Reading a nanobody interface with acylphosphatase

The surface covered by this nanobody consisted of a helix and the neighbouring strands of an acylphosphatase from the pseudomallei group. It offered a hydrophobic patch, a strand edge available for backbone hydrogen bonds, and a border of charged side chains.

Target sequence: MSGDDLDERIETYYVRVRGVVQGVGFRHATVREAHALKLRGWVANLDDGSVEAMLQGSAPQIDRMLAWLRHGPPAAHVTEVTFEEHRTDKRFERFQQH

Starting nanobody sequence: EVQLVESGGGVVQPGRSLRLSCAASGFRSGRYVLHWVRQAPGKGLEWIGNIFLFIITDYNPSLKSLVTISRDDSTNTLYLQMNSLRAEDTAIYYCARSNGFNLDDQLEGLDSWGKGTLVTVSS

Here is the predicted structure of the unmutated complex.
Amino acid sequence: MSGDDLDERIETYYVRVRGVVQGVGFRHATVREAHALKLRGWVANLDDGSVEAMLQGSAPQIDRMLAWLRHGPPAAHVTEVTFEEHRTDKRFERFQQH
Amino acid sequence: EVQLVESGGGVVQPGRSLRLSCAASGFRSGRYVLHWVRQAPGKGLEWIGNIFLFIITDYNPSLKSLVTISRDDSTNTLYLQMNSLRAEDTAIYYCARSNGFNLDDQLEGLDSWGKGTLVTVSS
């Protein structure tokens, strides 16, 4: 009865977002979107002006976040998004801005 | 092993339509962006368009009215529908994948390619 992973299927994805994405509320909006989608992980600025994120959750939750990241908040101008699966045993307990 | 295999090319008369297929195997294609790209004789690569999450499409603006990209998740197959073909559409047509978008250069980041299928538009 409990052997089919009824709890959930958890995936983890590393994401990088480029464009006019710093100083426009991107990380704050990402945290809000992640909370609405019940995702775990984090979002951070990189020194090159890009934003990086680690997304952990179910496939539908991650799909919705990836679709949102193409655009970001209204003030942002996204030009590139990359995403790749990150294999890990680590479980994030919340979604945090770093 | 990741494989992308194009089919459906051939000789076709101007003004006709043609649908190309790309059979994907060795990966779950829903988490990748799938692209169509073409190369006319003696020319560089021209990005045609892509599809993500099975339904989100983006197109080269110069070709947008002439092409439609779709996919069938049950067979893991990508399609390119081309209409009102002209001699200038003669090219090798490739499918390719990426794990992201570059909205300034859609050819960047294409990591796996098929071998292509030749379309010749001729009387």

Residues are numbered sequentially along each chain, not by an antibody scheme. At the start, the binder's CDR1 lay near target E11 and Y13, CDR2 against the helix around D63 and L66, and CDR3 along the strand from T79 to F83. All structures and binding changes described here were computed, not measured. Each candidate was made from the best design so far, called the working design, and compared with it.

The first candidate was R31→S + G100→K. Binder R31 formed salt bridges with target E11 and D63, hydrogen-bonded to Y13 and the A59 backbone, and rested against Y13, A59 and I62, while G100 only grazed target V81, T82 and F83. With both mutations in place, predicted binding was stronger than for the start, and this became the working design. S31 kept just a hydrogen bond to Y13, K100 met target T82 and paired with E80, and binder R28 gained salt bridges to target E11 and E85. Removing one arginine may have let another settle in, but this comparison could not apportion the credit.

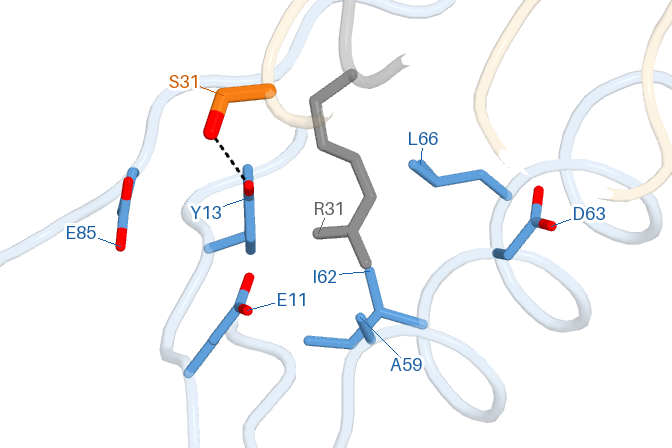
R31→S is shown with the old side chain in gray, the new one in orange, and target residues including E11, Y13 and D63 in blue. Each close-up shows one of several predicted models, with close polar atoms joined by dashes; the text goes by what most predictions agree on, which may be fewer bonds.

L103→T changed a CDR3 leucine that lay against target R70, V78 and T79 and shared a backbone hydrogen bond with T79. The predicted affinity trailed that of the working design. Threonine preserved the backbone bond but lost the packing, probably because its shorter, more polar side chain could not cover the same surface.

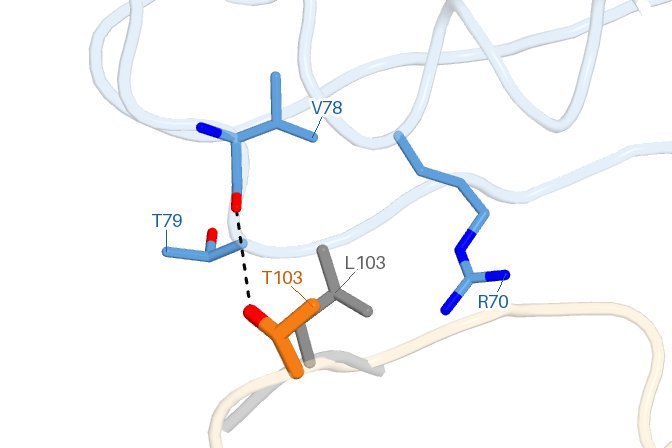
L103→T is shown with target R70, V78 and T79.

F101→Q replaced a CDR3 residue whose ring sat against target R70 and F83 and whose backbone bonded to that of V81. Relative to the working design, it made the modelled interaction much weaker. The binder shifted, and Q101 contacted F83 and bonded to its backbone instead, while binder F52 lost its own contact with F83. The ring may have helped hold the loop in register along the strand.

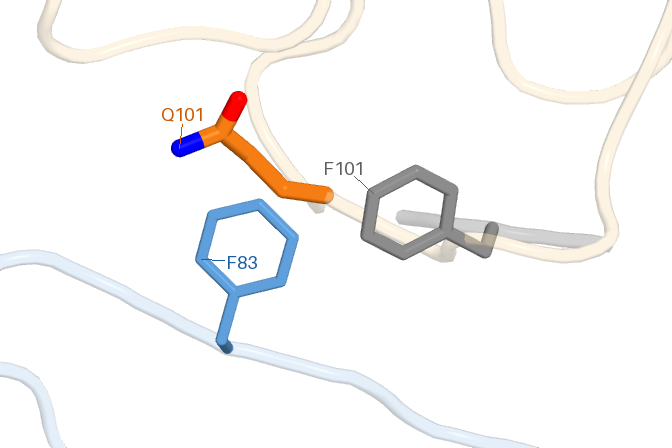
F101→Q is shown beside target F83, with the old binder laid onto the new pose.

F101→E put a negative charge in place of the same ring next to target R70 and F83. Once the binder acquired it, the complex was expected to be far less stable. E101 made a salt bridge with R70 and kept the V81 backbone bond, but it lost F83 and the binder shifted. A complementary charge was apparently a poor exchange for aromatic packing.

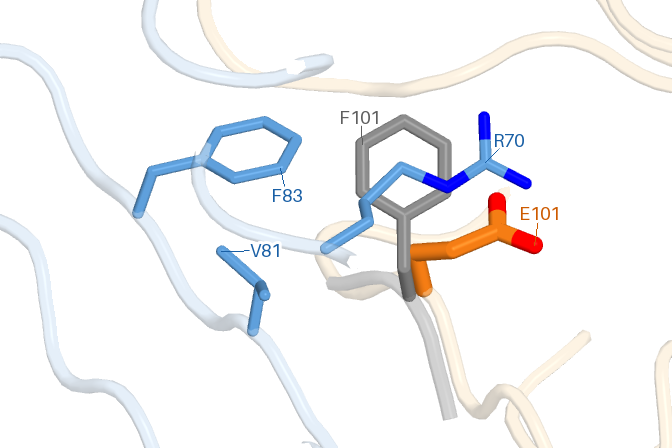
F101→E is shown with target R70, V81 and F83.

In S31→R + D105→N, the binder's serine had hydrogen-bonded to target Y13, and its aspartate had no lasting target contact. The model suggested that the pair left affinity much lower than before. R31 regained salt bridges with target E11 and D63, while the backbones of binder F54 and I55 lost their hydrogen bonds to D63. Arginine may have competed with CDR2 for that carboxylate, although an effect of D105→N could not be excluded.

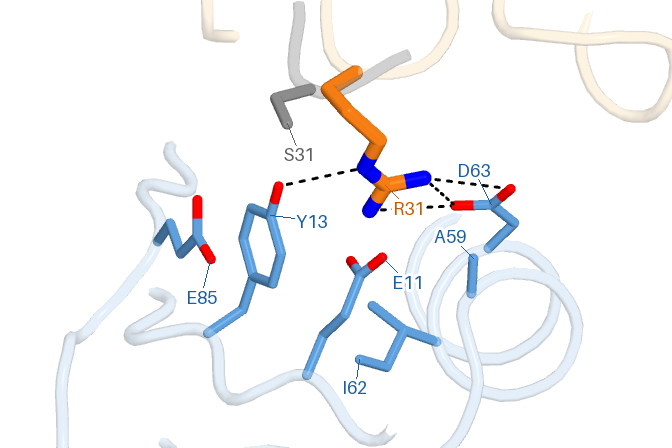
S31→R is shown with target residues including E11, Y13 and D63.

N99→M altered a CDR3 residue whose backbone paired with that of target F83. When modelled, it appeared to impair binding severely. Methionine only brushed T82 and F83, the backbone bond disappeared, and binder F52 also came away from F83. A side chain can influence a backbone bond by shaping its loop, which may have happened here.

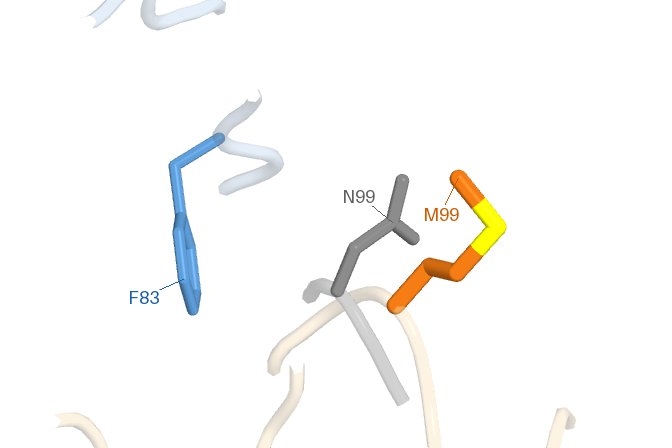
N99→M is shown beside target F83.

N99→Y placed an aromatic ring at the same position, where asparagine had bonded through its backbone to target F83. With tyrosine in place, computed binding was far weaker than for the working design. The bond was again lost, and the ring made little contact with T82 or F83. Like methionine, this larger and more hydrophobic residue seemed ill suited to the loop's bound shape.

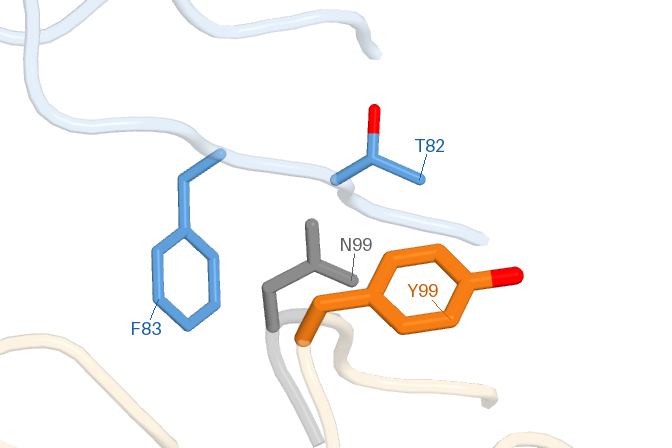
N99→Y is shown with target T82 and F83.

G30→R added a long, positive side chain in CDR1, where glycine had scarcely reached target Y13. The predicted affinity exceeded that of the working design, and the mutation was carried forward. R30 formed a salt bridge with target E11, which presumably outweighed its proximity to the positive target R9 and that of binder R28 to target R87. Unlike arginine at position 31, it reached E11 without also engaging D63.

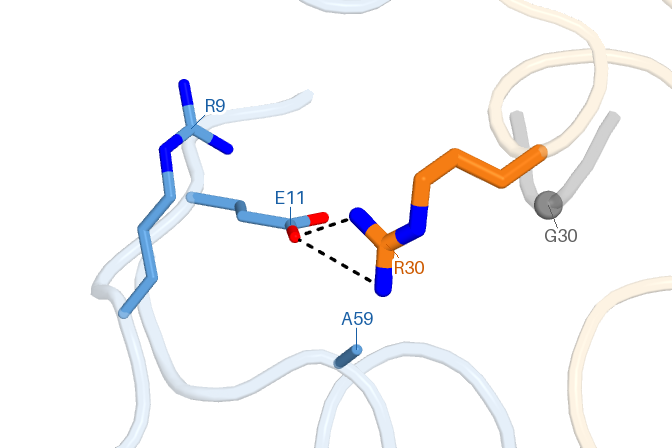
G30→R is shown with target R9, E11 and A59.

S31→A removed a binder hydroxyl that, in the new working design, hydrogen-bonded to target E85. It made the predicted interaction neither appreciably stronger nor weaker, and serine was retained. Alanine had only marginal contact with target Y13, F83 and E85, suggesting that small size mattered more here than the hydrogen bond.

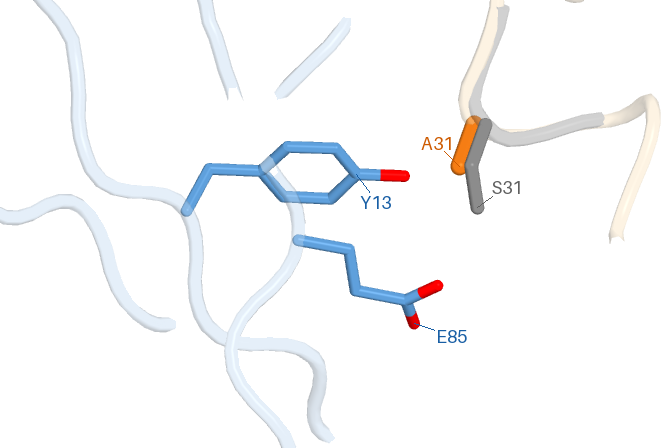
S31→A is shown with target Y13 and E85.

I55→V + I56→E changed CDR2 where it faced the helix. Binder I55 leaned on target D63 and R64 and bonded to D63 through its backbone, while I56 covered L66 and A67. With the pair acquired, the complex was expected to be less stable. V55 kept only the backbone bond, and E56 left L66, lying against D63 and A67 with a backbone bond to D63. Reduced hydrophobic contact or an acid placed near D63 could have been responsible, but the mutations were not separated.

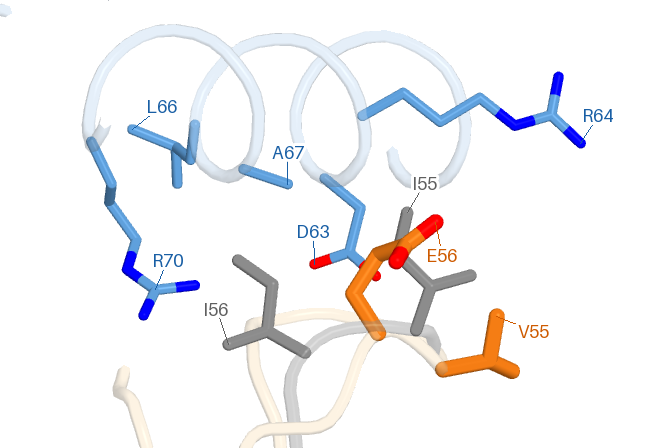
I55→V + I56→E is shown with target D63, R64, L66, A67 and R70.

F101→Q was next made in the design containing R30, where the phenylalanine still touched target R70 and F83 and bonded to the V81 backbone. The model again suggested a much lower affinity. This time glutamine kept the V81 bond, but packed against neither R70 nor F83. This pointed to the ring's own packing as important, beyond any role in aligning the backbone.

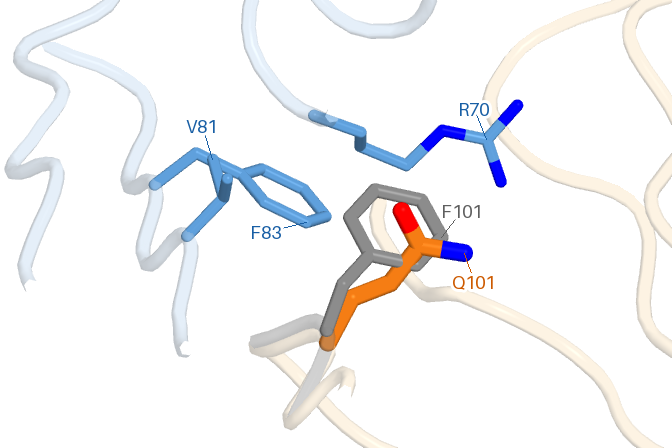
F101→Q is shown with target R70, V81 and F83.

F52→G removed the CDR2 side chain that rested on target L66 and F83. In the model, this appeared to impair binding greatly. Glycine made only a glancing contact with D63, and although binder L53 picked up L66, both I55 and I56 lost packing on the helix. The likely costs were an uncovered hydrophobic patch and a more flexible loop.

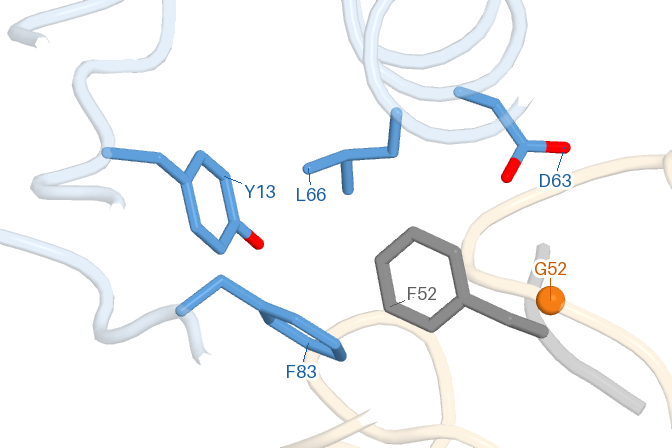
F52→G is shown with target Y13, D63, L66 and F83.

N99→T introduced a small, branched polar residue where the binder's backbone paired with target F83. With threonine in place, predicted binding was weaker than for the working design. The backbone bond survived, consistent with a milder loss than for methionine or tyrosine, but the contacts did not explain the loss itself.

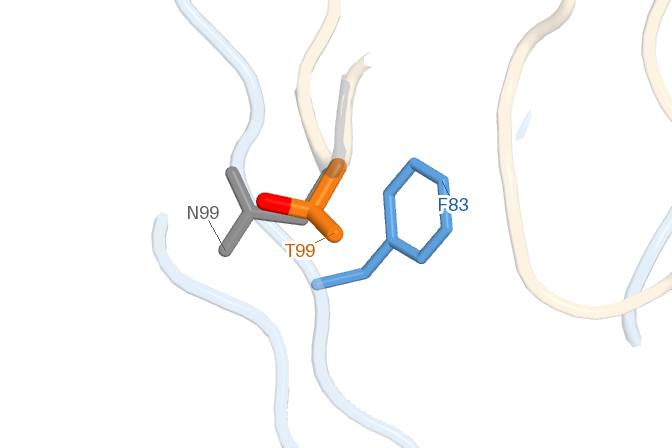
N99→T is shown beside target F83.

N99→Q lengthened that same partner of target F83 by one carbon while preserving its amide. The computed affinity roughly equalled that of the working design, which kept asparagine. Glutamine maintained the backbone bond. Taken together, the variants suggested that this position preferred an amide and allowed some latitude in length.

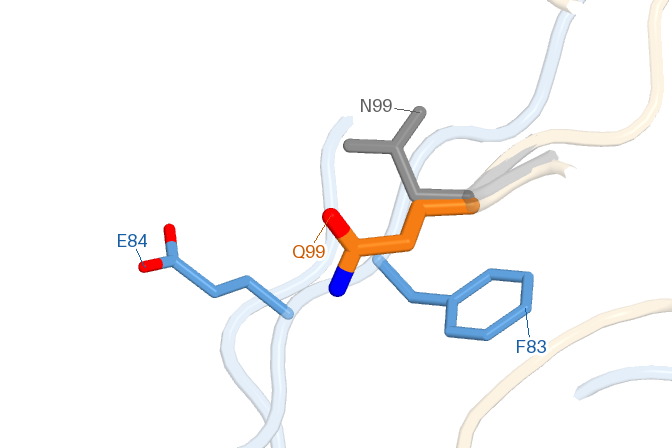
N99→Q is shown with target F83 and E84.

D104→Y exchanged a CDR3 acid lying against target T79 for an aromatic residue. Relative to the working design, it left the modelled interaction about as strong, and it was not adopted. Tyrosine kept the T79 contact and added a hydrogen bond to target H77. Such bonds at an interface's edge may yield little because water satisfies the same groups.

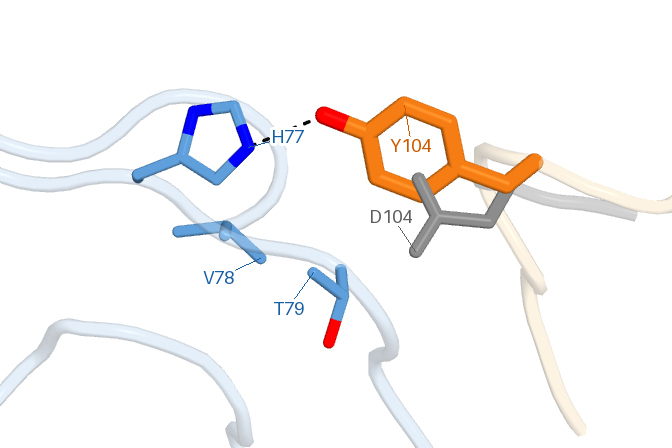
D104→Y is shown with target H77, V78 and T79.

K100→G restored the starting residue, removing a binder lysine that touched target E80 and T82 and formed a salt bridge with E80. With glycine back, the complex was predicted to be more stable, and this became the working design. G100 hardly contacted the strand, but binder E108 no longer sat close to the likewise negative E80. Relief of that repulsion, or glycine's backbone freedom, may have outweighed the salt bridge. The result also suggested that R31→S had driven the first candidate's gain, although R30 had been added since.

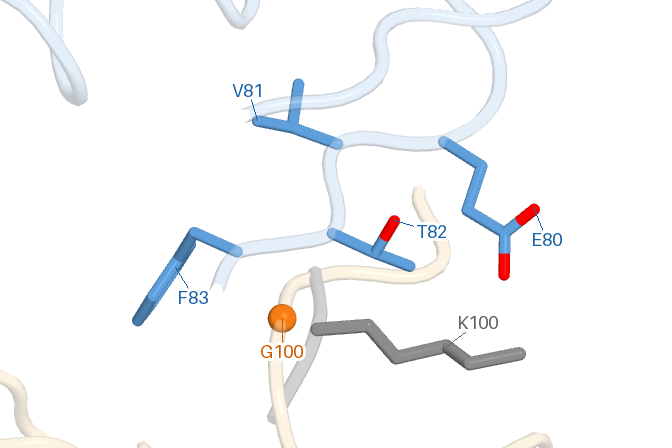
K100→G is shown with target E80, V81, T82 and F83.

This candidate was the best overall. It differed from the start by G30→R + R31→S, had a confidently modelled interface, and was predicted to bind far more strongly.

Final nanobody sequence: EVQLVESGGGVVQPGRSLRLSCAASGFRSRSYVLHWVRQAPGKGLEWIGNIFLFIITDYNPSLKSLVTISRDDSTNTLYLQMNSLRAEDTAIYYCARSNGFNLDDQLEGLDSWGKGTLVTVSS

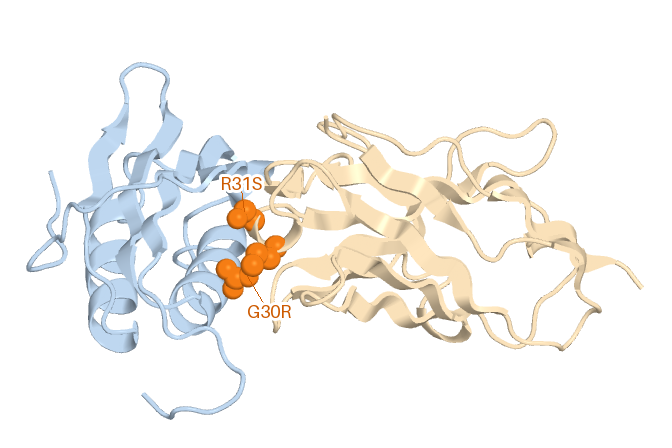
The whole final complex is shown with the target in pale blue, the binder in pale orange, and the side chains that differ from the start as orange spheres.

For this target, the predictions favored an aromatic core, with binder F52 on target L66 and F83 and binder F101 on target R70 and F83. Around it they favored leucine at binder position 103 and the isoleucine pair at 55 and 56. CDR3 did best when its backbone paired with target T79, V81 and F83, with an amide side chain at 99 and glycine rather than lysine at 100. In CDR1, the preferred arrangement was arginine at 30 to reach target E11 and a small residue at 31, leaving target D63 available to the CDR2 backbone. Binder position 104 accepted either aspartate or tyrosine.

The predictions argued against removing either core ring, trimming the surrounding hydrophobic side chains, placing methionine, tyrosine or threonine at binder position 99, and probably against arginine at 31. Added salt bridges did not reliably raise predicted affinity, and were disfavored when they came at the expense of aromatic packing or backbone hydrogen bonds.